Replacements in an antibody Fv modelled against a mannitol-specific phosphotransferase system IIBC component

Target, from Actinomadura luteofluorescens, possibly a single domain: MNGKDIRKLVIACDAGMGSSVMLAGQLRKALRKQDVAVEHTPVDAIPADADVVVCHTGLAARARRGAGGTPVIPFEVYLGDPAVDRLVKAIKDGGEVDA

Starting Fv: VH: EVKLHQSGAELVNPGASVKISCKAPGYSFTQYFMEWVKQRPGHGLEWIGEIDPEVQWTNYNEKFKDKATFTADTSSNTAYMQLSSLTSDDSAVYYCAKDAFYYWGQGTTVTVSS VL: DIELTQSPSSMYASLGERVTITCKASQDISGNVNWFQQKPGKSPKTLIYHADRLKDGVPSRFSGSGSGQDYSLIISSLEFEDMGIYYCLQLYDDPTTFGGGTKLELK

The predicted pose of the binder on its target:
Amino acid sequence: MNGKDIRKLVIACDAGMGSSVMLAGQLRKALRKQDVAVEHTPVDAIPADADVVVCHTGLAARARRGAGGTPVIPFEVYLGDPAVDRLVKAIKDGGEVDA
Amino acid sequence: EVKLHQSGAELVNPGASVKISCKAPGYSFTQYFMEWVKQRPGHGLEWIGEIDPEVQWTNYNEKFKDKATFTADTSSNTAYMQLSSLTSDDSAVYYCAKDAFYYWGQGTTVTVSS
Amino acid sequence: DIELTQSPSSMYASLGERVTITCKASQDISGNVNWFQQKPGKSPKTLIYHADRLKDGVPSRFSGSGSGQDYSLIISSLEFEDMGIYYCLQLYDDPTTFGGGTKLELK
């Protein structure tokens, strides 16, 4: 999937909403010039129209079960994670996202 | 088609303040930044800045940081821009926009009396 | 700031004519360009996003192209309802900036 085709980014969470709200805000800020909806949901409620799912590595298996064929990008740290940075760059510059 | 509804036209005195509202559908209000734009007749468009309605993060064009103040109310799905210390240079049409300018509001005309 | 230079600033065209409007950025913006139309007294209406993506509901006679610093809006066959002012805007870096506009008038 090319990053230019991503219209909806979902952060899948299972822990308190504070950390997912913070990450959603950081991603929305990073992507504020792109036509990409950024939202956060429980890992068991990933919407069918998500183009990419971002979650902590501890939730990746659950997220993949709930995401269908949608790419799941796991991260380890809430700030400065290389996987998240690569995703943002792919969306801005039109690079490939791991499909 | 337009999902963004702005408050009505304003006629104001120099030195006063005005607050413009922009209401968006609730299902999309927190997913995107709200953008604000100024258009003077015959002078093109200028980006004023933006706000993240969920976390209340603001980002202002340097030219407007002492002129405009953004707020957002998630309970009413409404964003606000306040313009302060109005002069005739502030007479313009002001737009809100969302989804990286995919959608535009209908505009709010502000006229500062001379 | 990233400057956008539109050409031409105004033009006349006949019904059915192919119209091309250009937008040149002062630096590479990686296709981060929108095009919108504004008719007198009306709000802007987005036509093209991401340089070459057609907004839903916009007639297929509109298209966009370009890369790097050079972008174009194309109307394949001009219709009467297409009169107005066309703008590009860049969505690559702060501040968001707009082209000066291209006024399209019927010949």
């Amino acid at each position: 999937m090319n990053g230019k085709d991503i219209r909806k980014l979902v952060i899948a969470c299972d822990a308190g909403m504070g950390s997912s709200v913070m990450l959603a805000g950081q991603l929305r800020k990073a992507l504020r010039k792109q036509d990409v909806a950024v939202e956060h949901t429980p890992v068991d409620a990933i919407p069918a129209d998500a183009d990419v799912v971002v979650c902590h590595t501890g939730l990746a298996a659950r997220a993949r079960r709930g995401a269908g064929g949608t790419p799941v990008i796991p991260f380890e740290v809430y700030l400065g994670d290389p996987a998240v940075d690569r995703l943002v760059k792919a969306i801005k510059d039109g690079g490939e996202v791991d499909a | 088609e337009v999902k963004l509804h702005q408050s009505g036209a304003e006629l104001v005195n120099p030195g006063a303040s005005v607050k413009i509202s922009c209401k968006a559908p609730g299902y999309s209000f927190t997913q995107y930044f709200m953008e604000w734009v100024k258009q003077r007749p015959g002078h093109g468009l200028e980006w004023i800045g933006e706000i993240d309605p969920e976390v209340q993060w603001t980002n202002y064009n340097e030219k407007f940081k002492d002129k405009a103040t953004f707020t957002a109310d998630t309970s009413s799905n409404t964003a606000y821009m306040q313009l302060s210390s109005l002069t005739s240079d502030d007479s313009a049409v002001y737009y809100c926009a969302k989804d990286a300018f995919y959608y535009w509001g209908q505009g709010t005309t502000v006229t500062v009396s001379s | 700031d990233i400057e956008l230079t539109q050409s031409p600033s105004s033009m006349y065209a006949s019904l059915g004519e192919r119209v091309t409007i250009t937008c040149k950025a002062s630096q590479d913006i990686s296709g981060n360009v929108n095009w919108f139309q504004q008719k007198p007294g009306k709000s802007p209406k987005t036509l093209i996003y991401h340089a070459d993506r057609l907004k839903d509901g916009v007639p297929s006679r509109f298209s966009g192209s370009g890369s790097g610093q050079d972008y174009s809006l194309i109307i394949s066959s001009l219709e009467f309802e297409d009169m107005g002012i066309y703008y590009c805007l860049q969505l690559y870096d702060d501040p968001t900036t707009f082209g000066g506009g291209t006024k399209l008038e019927l010949k």

The site runs from a target helix (Val21 to Lys29), through a charged loop (Arg32 to Val36), into a strand (Ala37 to His40), with Arg7 alongside. Numbering is sequential along each chain. Antibody residues are labelled heavy or light, and unlabelled residues are the target's. All structures and effects on binding come from computed predictions, and none is measured. Each candidate is compared with the reference, the best design so far, initially the starting Fv.

1. Light tyrosine 49 to glutamine is predicted to be neutral for binding. This framework tyrosine packs against Arg7 and hydrogen-bonds to it, whereas glutamine rests against Asp35. Light Arg53 gains a salt bridge to Asp35 but approaches the like-charged Arg7, and light Asn32 loses its hydrogen bond to Gln34. Gains and losses may cancel, and the reference stands.

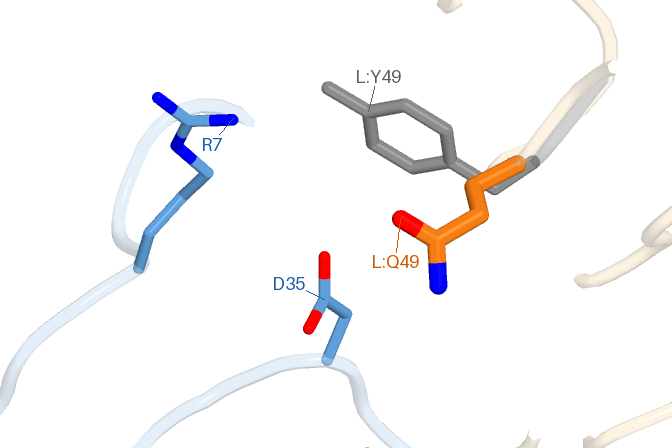
Light tyrosine 49 to glutamine near Arg7 and Asp35, with the old side chain gray, the new one orange and target residues blue. Here and below, any dashes link polar atoms that lie close in one sampled model; the description keeps to bonds found in a majority of the models.

2. For heavy glutamate 50 to methionine, light asparagine 32 to glutamine and light aspartate 94 to tyrosine, the prediction is a large loss of affinity. The candidate cannot be placed reliably on the target and is dropped. In the reference, heavy Glu50 (CDR-H2) pairs with Arg32, light Asp94 (CDR-L3) pairs with Arg32 and Lys33, and light Asn32 (CDR-L1) hydrogen-bonds to Gln34 and the Lys92 backbone. Removing both acids plausibly leaves the loop's basic residues without partners.

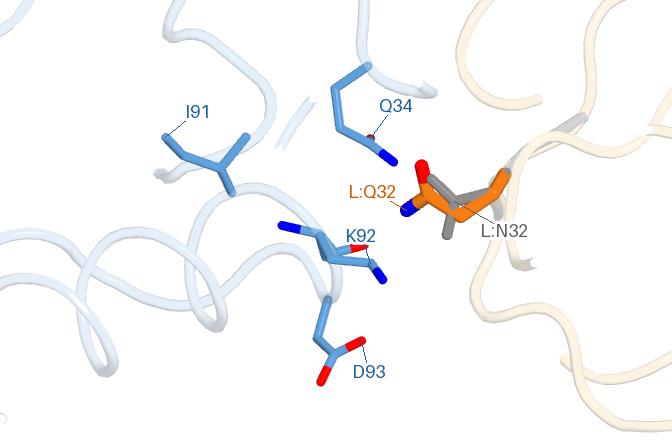
Light asparagine 32 to glutamine, laid onto the earlier pose near Gln34, Lys92 and Asp93.

3. With heavy aspartate 52 to serine and light asparagine 32 to threonine, modelled binding is greatly weakened. No dependable pose emerges, and the reference is retained. Heavy Asp52, in CDR-H2, forms a salt bridge with Arg28 that an uncharged serine cannot supply. Threonine may also be unable to reproduce the hydrogen bonds of light Asn32, so either replacement could contribute.

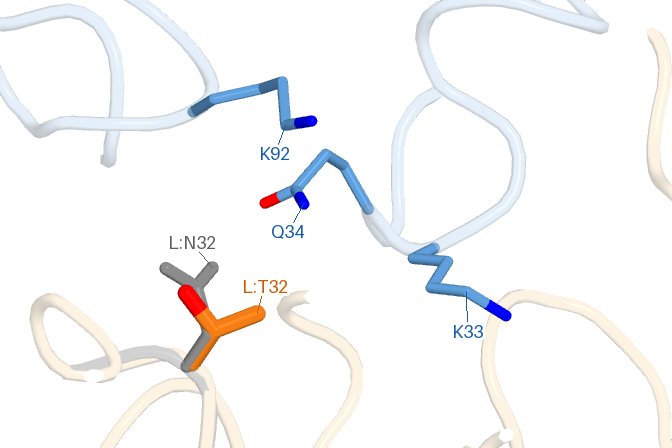
Light asparagine 32 to threonine, laid onto the earlier pose near Lys33, Gln34 and Lys92.

4. Heavy aspartate 52 to glutamine and heavy aspartate 99 to tyrosine, placed in the reference, shift predicted binding unfavorably. Glutamine gives up the salt bridge and only grazes Arg28. Tyrosine, in CDR-H3, removes a negative charge close to Asp35 but makes little contact there. Heavy Thr30 and Gln31 also lose their backbone hydrogen bonds to Arg28, and the latter its bond to Val38. Any relief of repulsion appears outweighed, and neither replacement is kept.

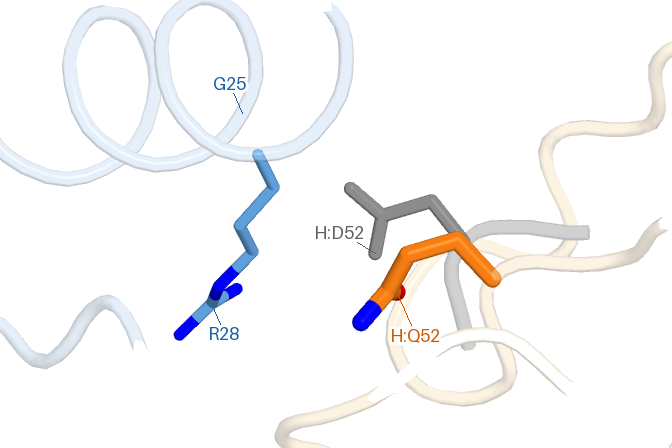
Heavy aspartate 52 to glutamine beside Gly25 and Arg28.

5. Replacing heavy aspartate 52 with lysine and heavy tyrosine 102 with leucine severely compromises expected affinity. The bound arrangement becomes uncertain, and the candidate is discarded. Heavy Tyr102, in CDR-H3, only brushes Arg7 and Asp35 in the reference. The likelier cause is therefore the lysine, which would put a positive charge where Arg28 had an acidic partner.

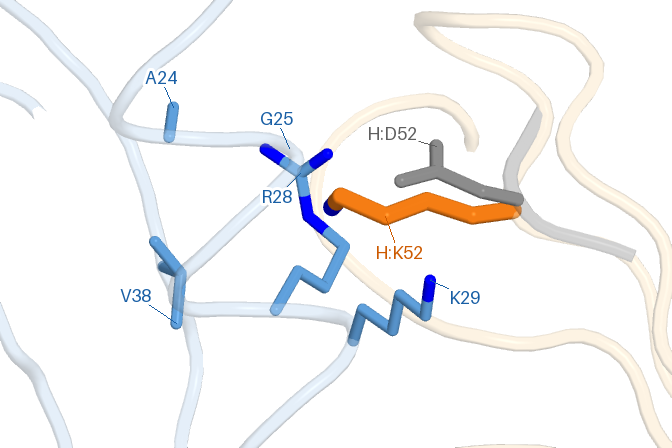
Heavy aspartate 52 to lysine, laid onto the earlier pose near Gly25, Arg28 and Lys29.

6. Heavy glutamine 31 to phenylalanine, light asparagine 32 to glutamine and light aspartate 94 to methionine are predicted to be strongly unfavorable for binding. There is no trustworthy pose, and the reference stays. Heavy Gln31, in CDR-H1, lies on Ala37, pairs its backbone with that of Val38 and hydrogen-bonds to Glu39. Phenylalanine has no polar side-chain group, and methionine cannot form the salt bridges to Arg32 and Lys33. Their effects cannot be separated from the change at light 32.

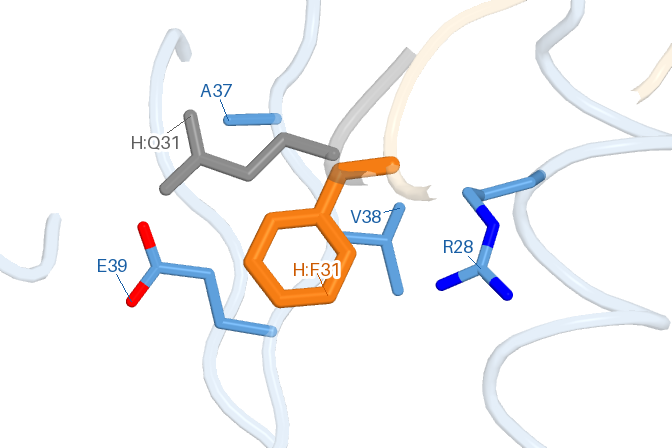
Heavy glutamine 31 to phenylalanine beside Arg28, Ala37, Val38 and Glu39.

7. For heavy tyrosine 32 to arginine and heavy alanine 100 to leucine, the prediction is a gain in affinity. The CDR-H1 tyrosine packs along Asp35 to Ala37 and hydrogen-bonds to the Ala37 backbone, while arginine instead forms a salt bridge with Asp35. In CDR-H3, leucine keeps alanine's contacts with Gln34 and Asp35 and also reaches Lys33. Charge pairing and fuller packing may both help, even though heavy Gln31 loses its hold on the strand. This candidate becomes the reference.

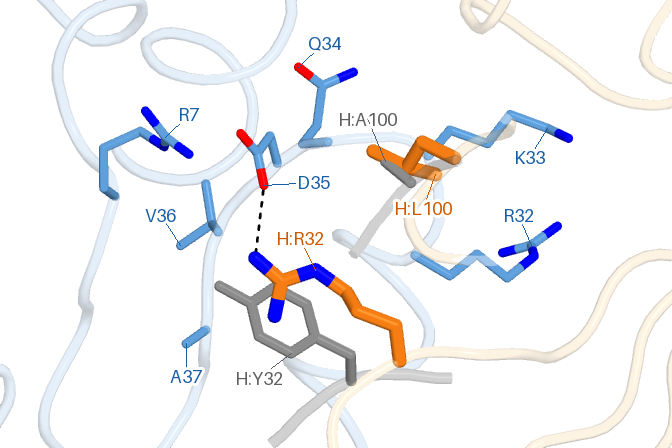
Heavy tyrosine 32 to arginine and alanine 100 to leucine beside target residues Lys33 to Ala37.

8. With light asparagine 32 to lysine, modelled binding is improved. The hydrogen bonds to Gln34 and the Lys92 backbone give way to one with the Lys33 backbone, suggesting that the long side chain suits reaching a carbonyl in the loop. Heavy Gln31 recovers its contacts with Ala37, Val38 and Glu39, while heavy Leu100 loses packing on Lys33 and Asp35. Part of the benefit may thus be indirect. The lysine is carried forward.

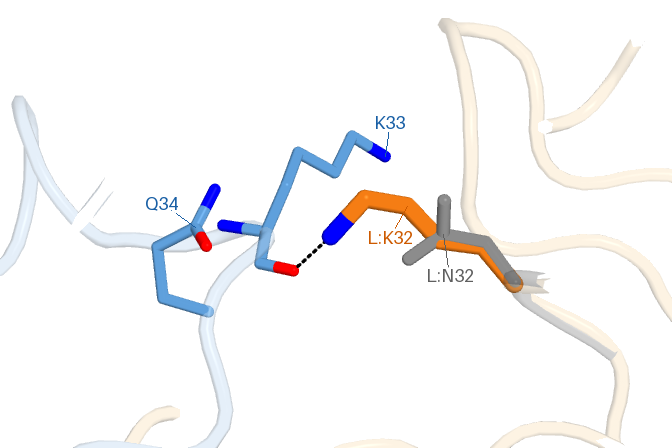
Light asparagine 32 to lysine near Lys33 and Gln34, with the old binder laid onto the new pose.

9. Light lysine 32 to arginine, placed in the reference, leaves predicted binding about where it was. Arginine makes the same hydrogen bond to the Lys33 backbone, and heavy Leu100 again packs on Lys33. Either long, basic donor seems to serve, and lysine remains.

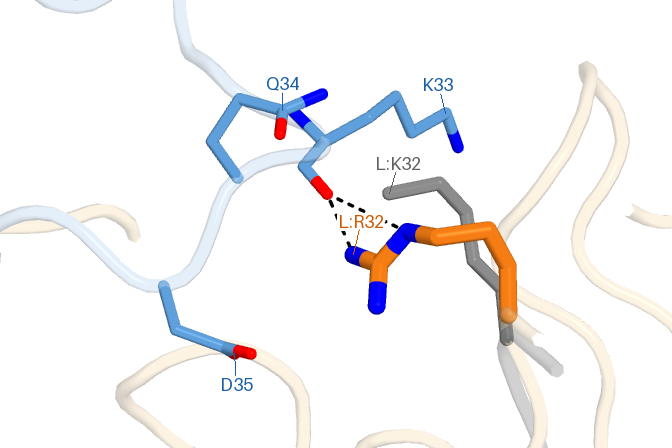
Light lysine 32 to arginine near Lys33, Gln34 and Asp35.

10. Replacing heavy aspartate 52 with arginine and heavy asparagine 59 with serine sharply reduces expected affinity. No reliable complex is obtained, and the reference is unchanged. Heavy Asn59, in CDR-H2, has only marginal contact with Arg32, whereas the new arginine would face Arg28 in place of a salt bridge. Neutral and basic residues at heavy 52 have all accompanied losses, pointing to a need for the acid, although none is tested alone.

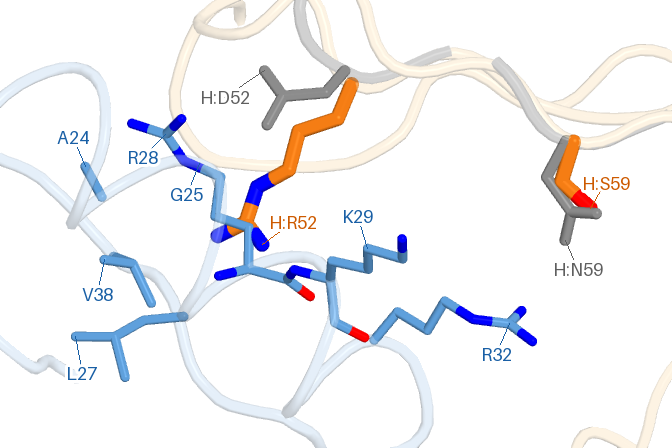
Heavy aspartate 52 to arginine and asparagine 59 to serine, laid onto the earlier pose near target Arg28, Lys29 and Arg32.

11. Heavy glutamine 31 to asparagine and heavy phenylalanine 101 to leucine are predicted to be favorable for binding. Asparagine keeps the Ala37 packing, Val38 backbone pairing and Glu39 hydrogen bond. It adds packing against Glu39, though the backbone bond to Arg28 is gone, and heavy Leu100 regains Lys33. The shorter amide may fit the strand more closely. Neither residue at heavy 101, in CDR-H3, contacts the target consistently, but an indirect contribution is possible. Both replacements enter the reference.

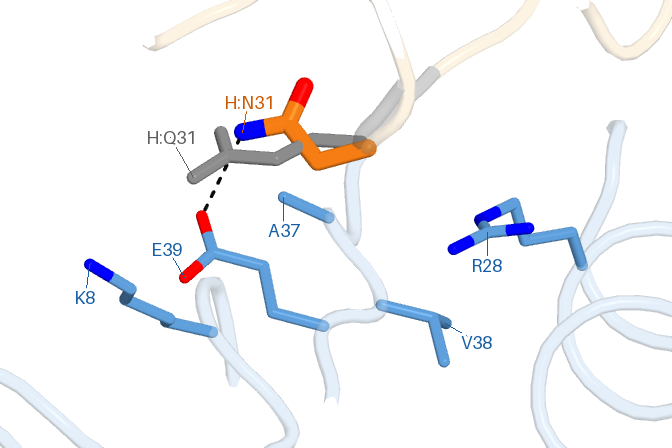
Heavy glutamine 31 to asparagine beside Arg28, Ala37, Val38 and Glu39.

12. For heavy phenylalanine 33 to leucine and light aspartate 94 to leucine, the prediction is a large loss of affinity. At heavy 33, in CDR-H1, leucine keeps phenylalanine's packing on Arg32 but not on Arg28. At light 94, leucine touches Arg32 and Lys33 but cannot balance their charges. Heavy Arg32 also loses hydrogen bonds that it makes in the reference to the Gln34 and Val36 backbones. The missing salt bridges are a plausible cause, and the candidate is set aside.

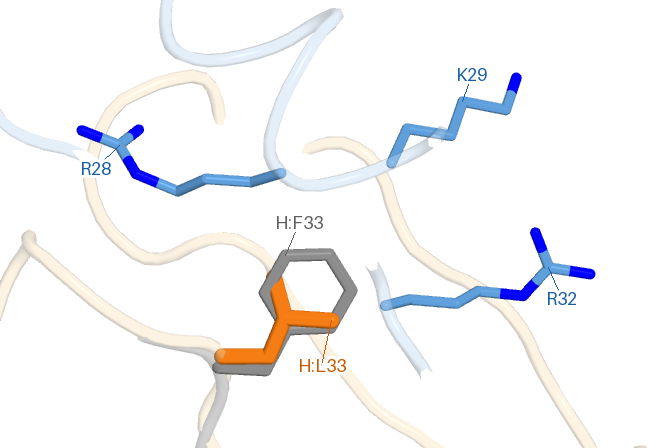
Heavy phenylalanine 33 to leucine beside target Arg28, Lys29 and Arg32.

13. With heavy asparagine 31 to tyrosine, modelled binding is weakened. Tyrosine preserves the Val38 and Glu39 contacts and restores the backbone bond to Arg28. However, packing on Ala37 disappears, as does the bond from heavy Arg32 to the Gln34 backbone. The ring may be too bulky to sit neatly against the strand, and asparagine stays.

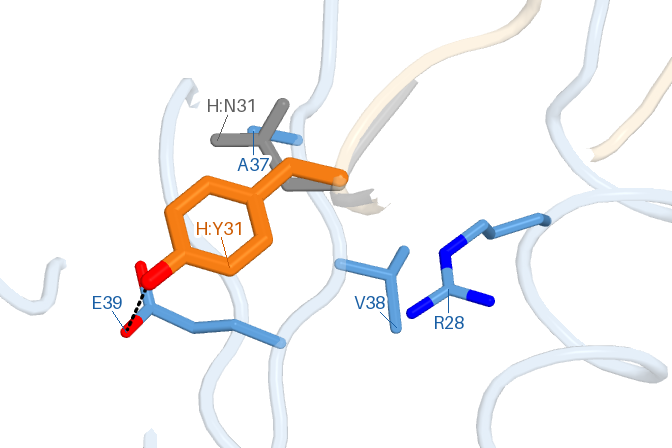
Heavy asparagine 31 to tyrosine beside Arg28, Ala37, Val38 and Glu39.

14. Heavy glutamine 56 to glycine, heavy aspartate 99 to glutamate and light threonine 96 to asparagine, placed in the reference, leave predicted binding essentially as it was. Heavy 56, in CDR-H2, has no lasting target contact in either form. The CDR-L3 asparagine turns a glancing contact with Lys33 into a hydrogen bond. Against this, the longer glutamate brings its charge near Asp35, and heavy Arg32 loses its Gln34 backbone bond. These effects may offset one another, and none of the replacements is adopted.

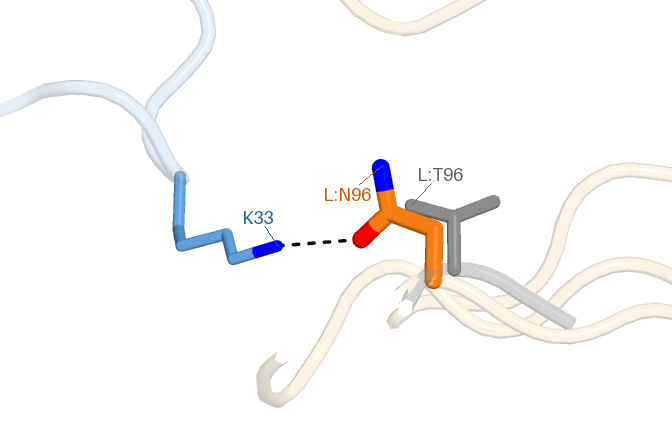
Light threonine 96 to asparagine beside Lys33.

15. Replacing heavy phenylalanine 33 with asparagine, light arginine 53 with lysine and light tyrosine 92 with lysine has little effect on expected affinity. Asparagine largely gives up the packing on Arg28 and Arg32. Light 53, in CDR-L2, no longer holds a like charge near Arg7, and light 92, in CDR-L3, still only skims Lys33. Heavy Glu54 gains packing on His40, and light His50 on Asp35. The ring at heavy 33 appears dispensable in this setting, but the reference stands.

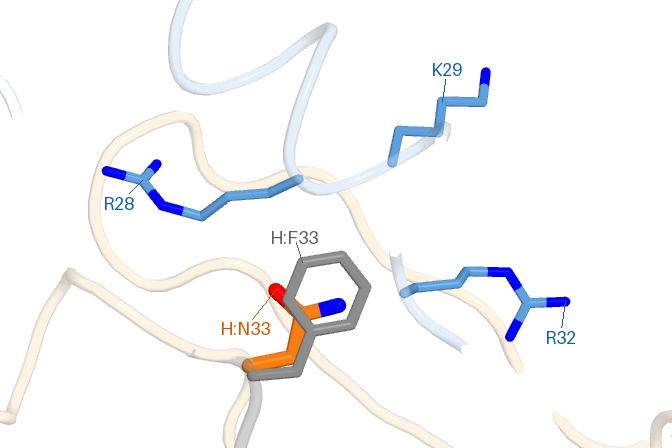
Heavy phenylalanine 33 to asparagine beside target Arg28, Lys29 and Arg32.

16. Heavy phenylalanine 33 to leucine, heavy aspartate 99 to glutamate and heavy tyrosine 102 to lysine are predicted to be favorable for binding. Lysine forms a salt bridge with Asp35, where tyrosine had no stable contact. Leucine keeps Arg32 but loses Arg28, glutamate again sits near the like-charged Asp35, and heavy Glu54 gains packing on His40. The new bridge is the most plausible benefit, though it is not isolated. Tolerance of heavy Leu33 here also suggests that light Leu94 drove the loss in candidate 12. All three replacements are kept.

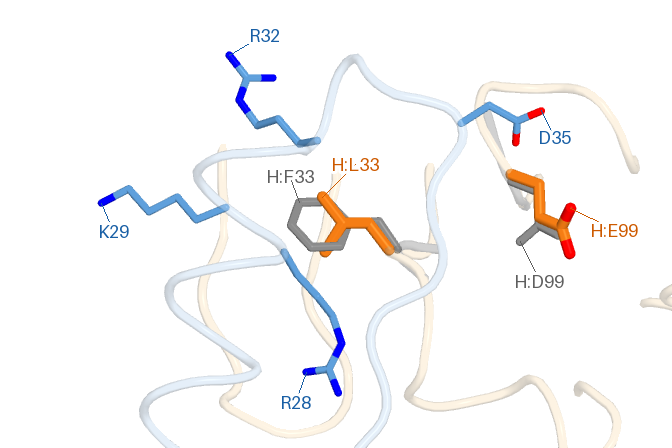
Heavy phenylalanine 33 to leucine and aspartate 99 to glutamate near target Arg28, Arg32 and Asp35.

Candidate 16 is the best design overall, with a confidently modelled interface and predicted binding far better than that of the starting Fv. It carries the new residues heavy Asn31, Arg32, Leu33, Glu99, Leu100, Leu101 and Lys102, together with light Lys32.

Final Fv: VH: EVKLHQSGAELVNPGASVKISCKAPGYSFTNRLMEWVKQRPGHGLEWIGEIDPEVQWTNYNEKFKDKATFTADTSSNTAYMQLSSLTSDDSAVYYCAKELLKYWGQGTTVTVSS VL: DIELTQSPSSMYASLGERVTITCKASQDISGKVNWFQQKPGKSPKTLIYHADRLKDGVPSRFSGSGSGQDYSLIISSLEFEDMGIYYCLQLYDDPTTFGGGTKLELK

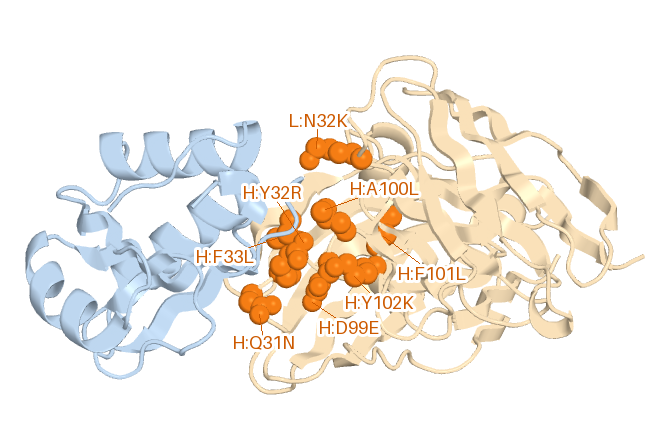
The final complex, with the target pale blue, the binder pale orange and side chains that differ from the start as orange spheres.

The predictions favor a binder that complements this site's charges. Acids at heavy 52 and 54 face Arg28, heavy Glu50 faces target Arg32, and light Asp94 pairs with both Arg32 and Lys33. Long basic side chains at heavy 32 and 102 meet Asp35, and lysine or arginine at light 32 reaches the Lys33 backbone. A small amide at heavy 31 suits the strand from Ala37 to Glu39, and leucine at heavy 100 covers the loop, while heavy 33 tolerates smaller residues than phenylalanine. The predictions disfavor an aromatic ring at heavy 31 and, most strongly, combinations that remove the acid at heavy 52 or light 94 or place a positive charge opposite Arg28.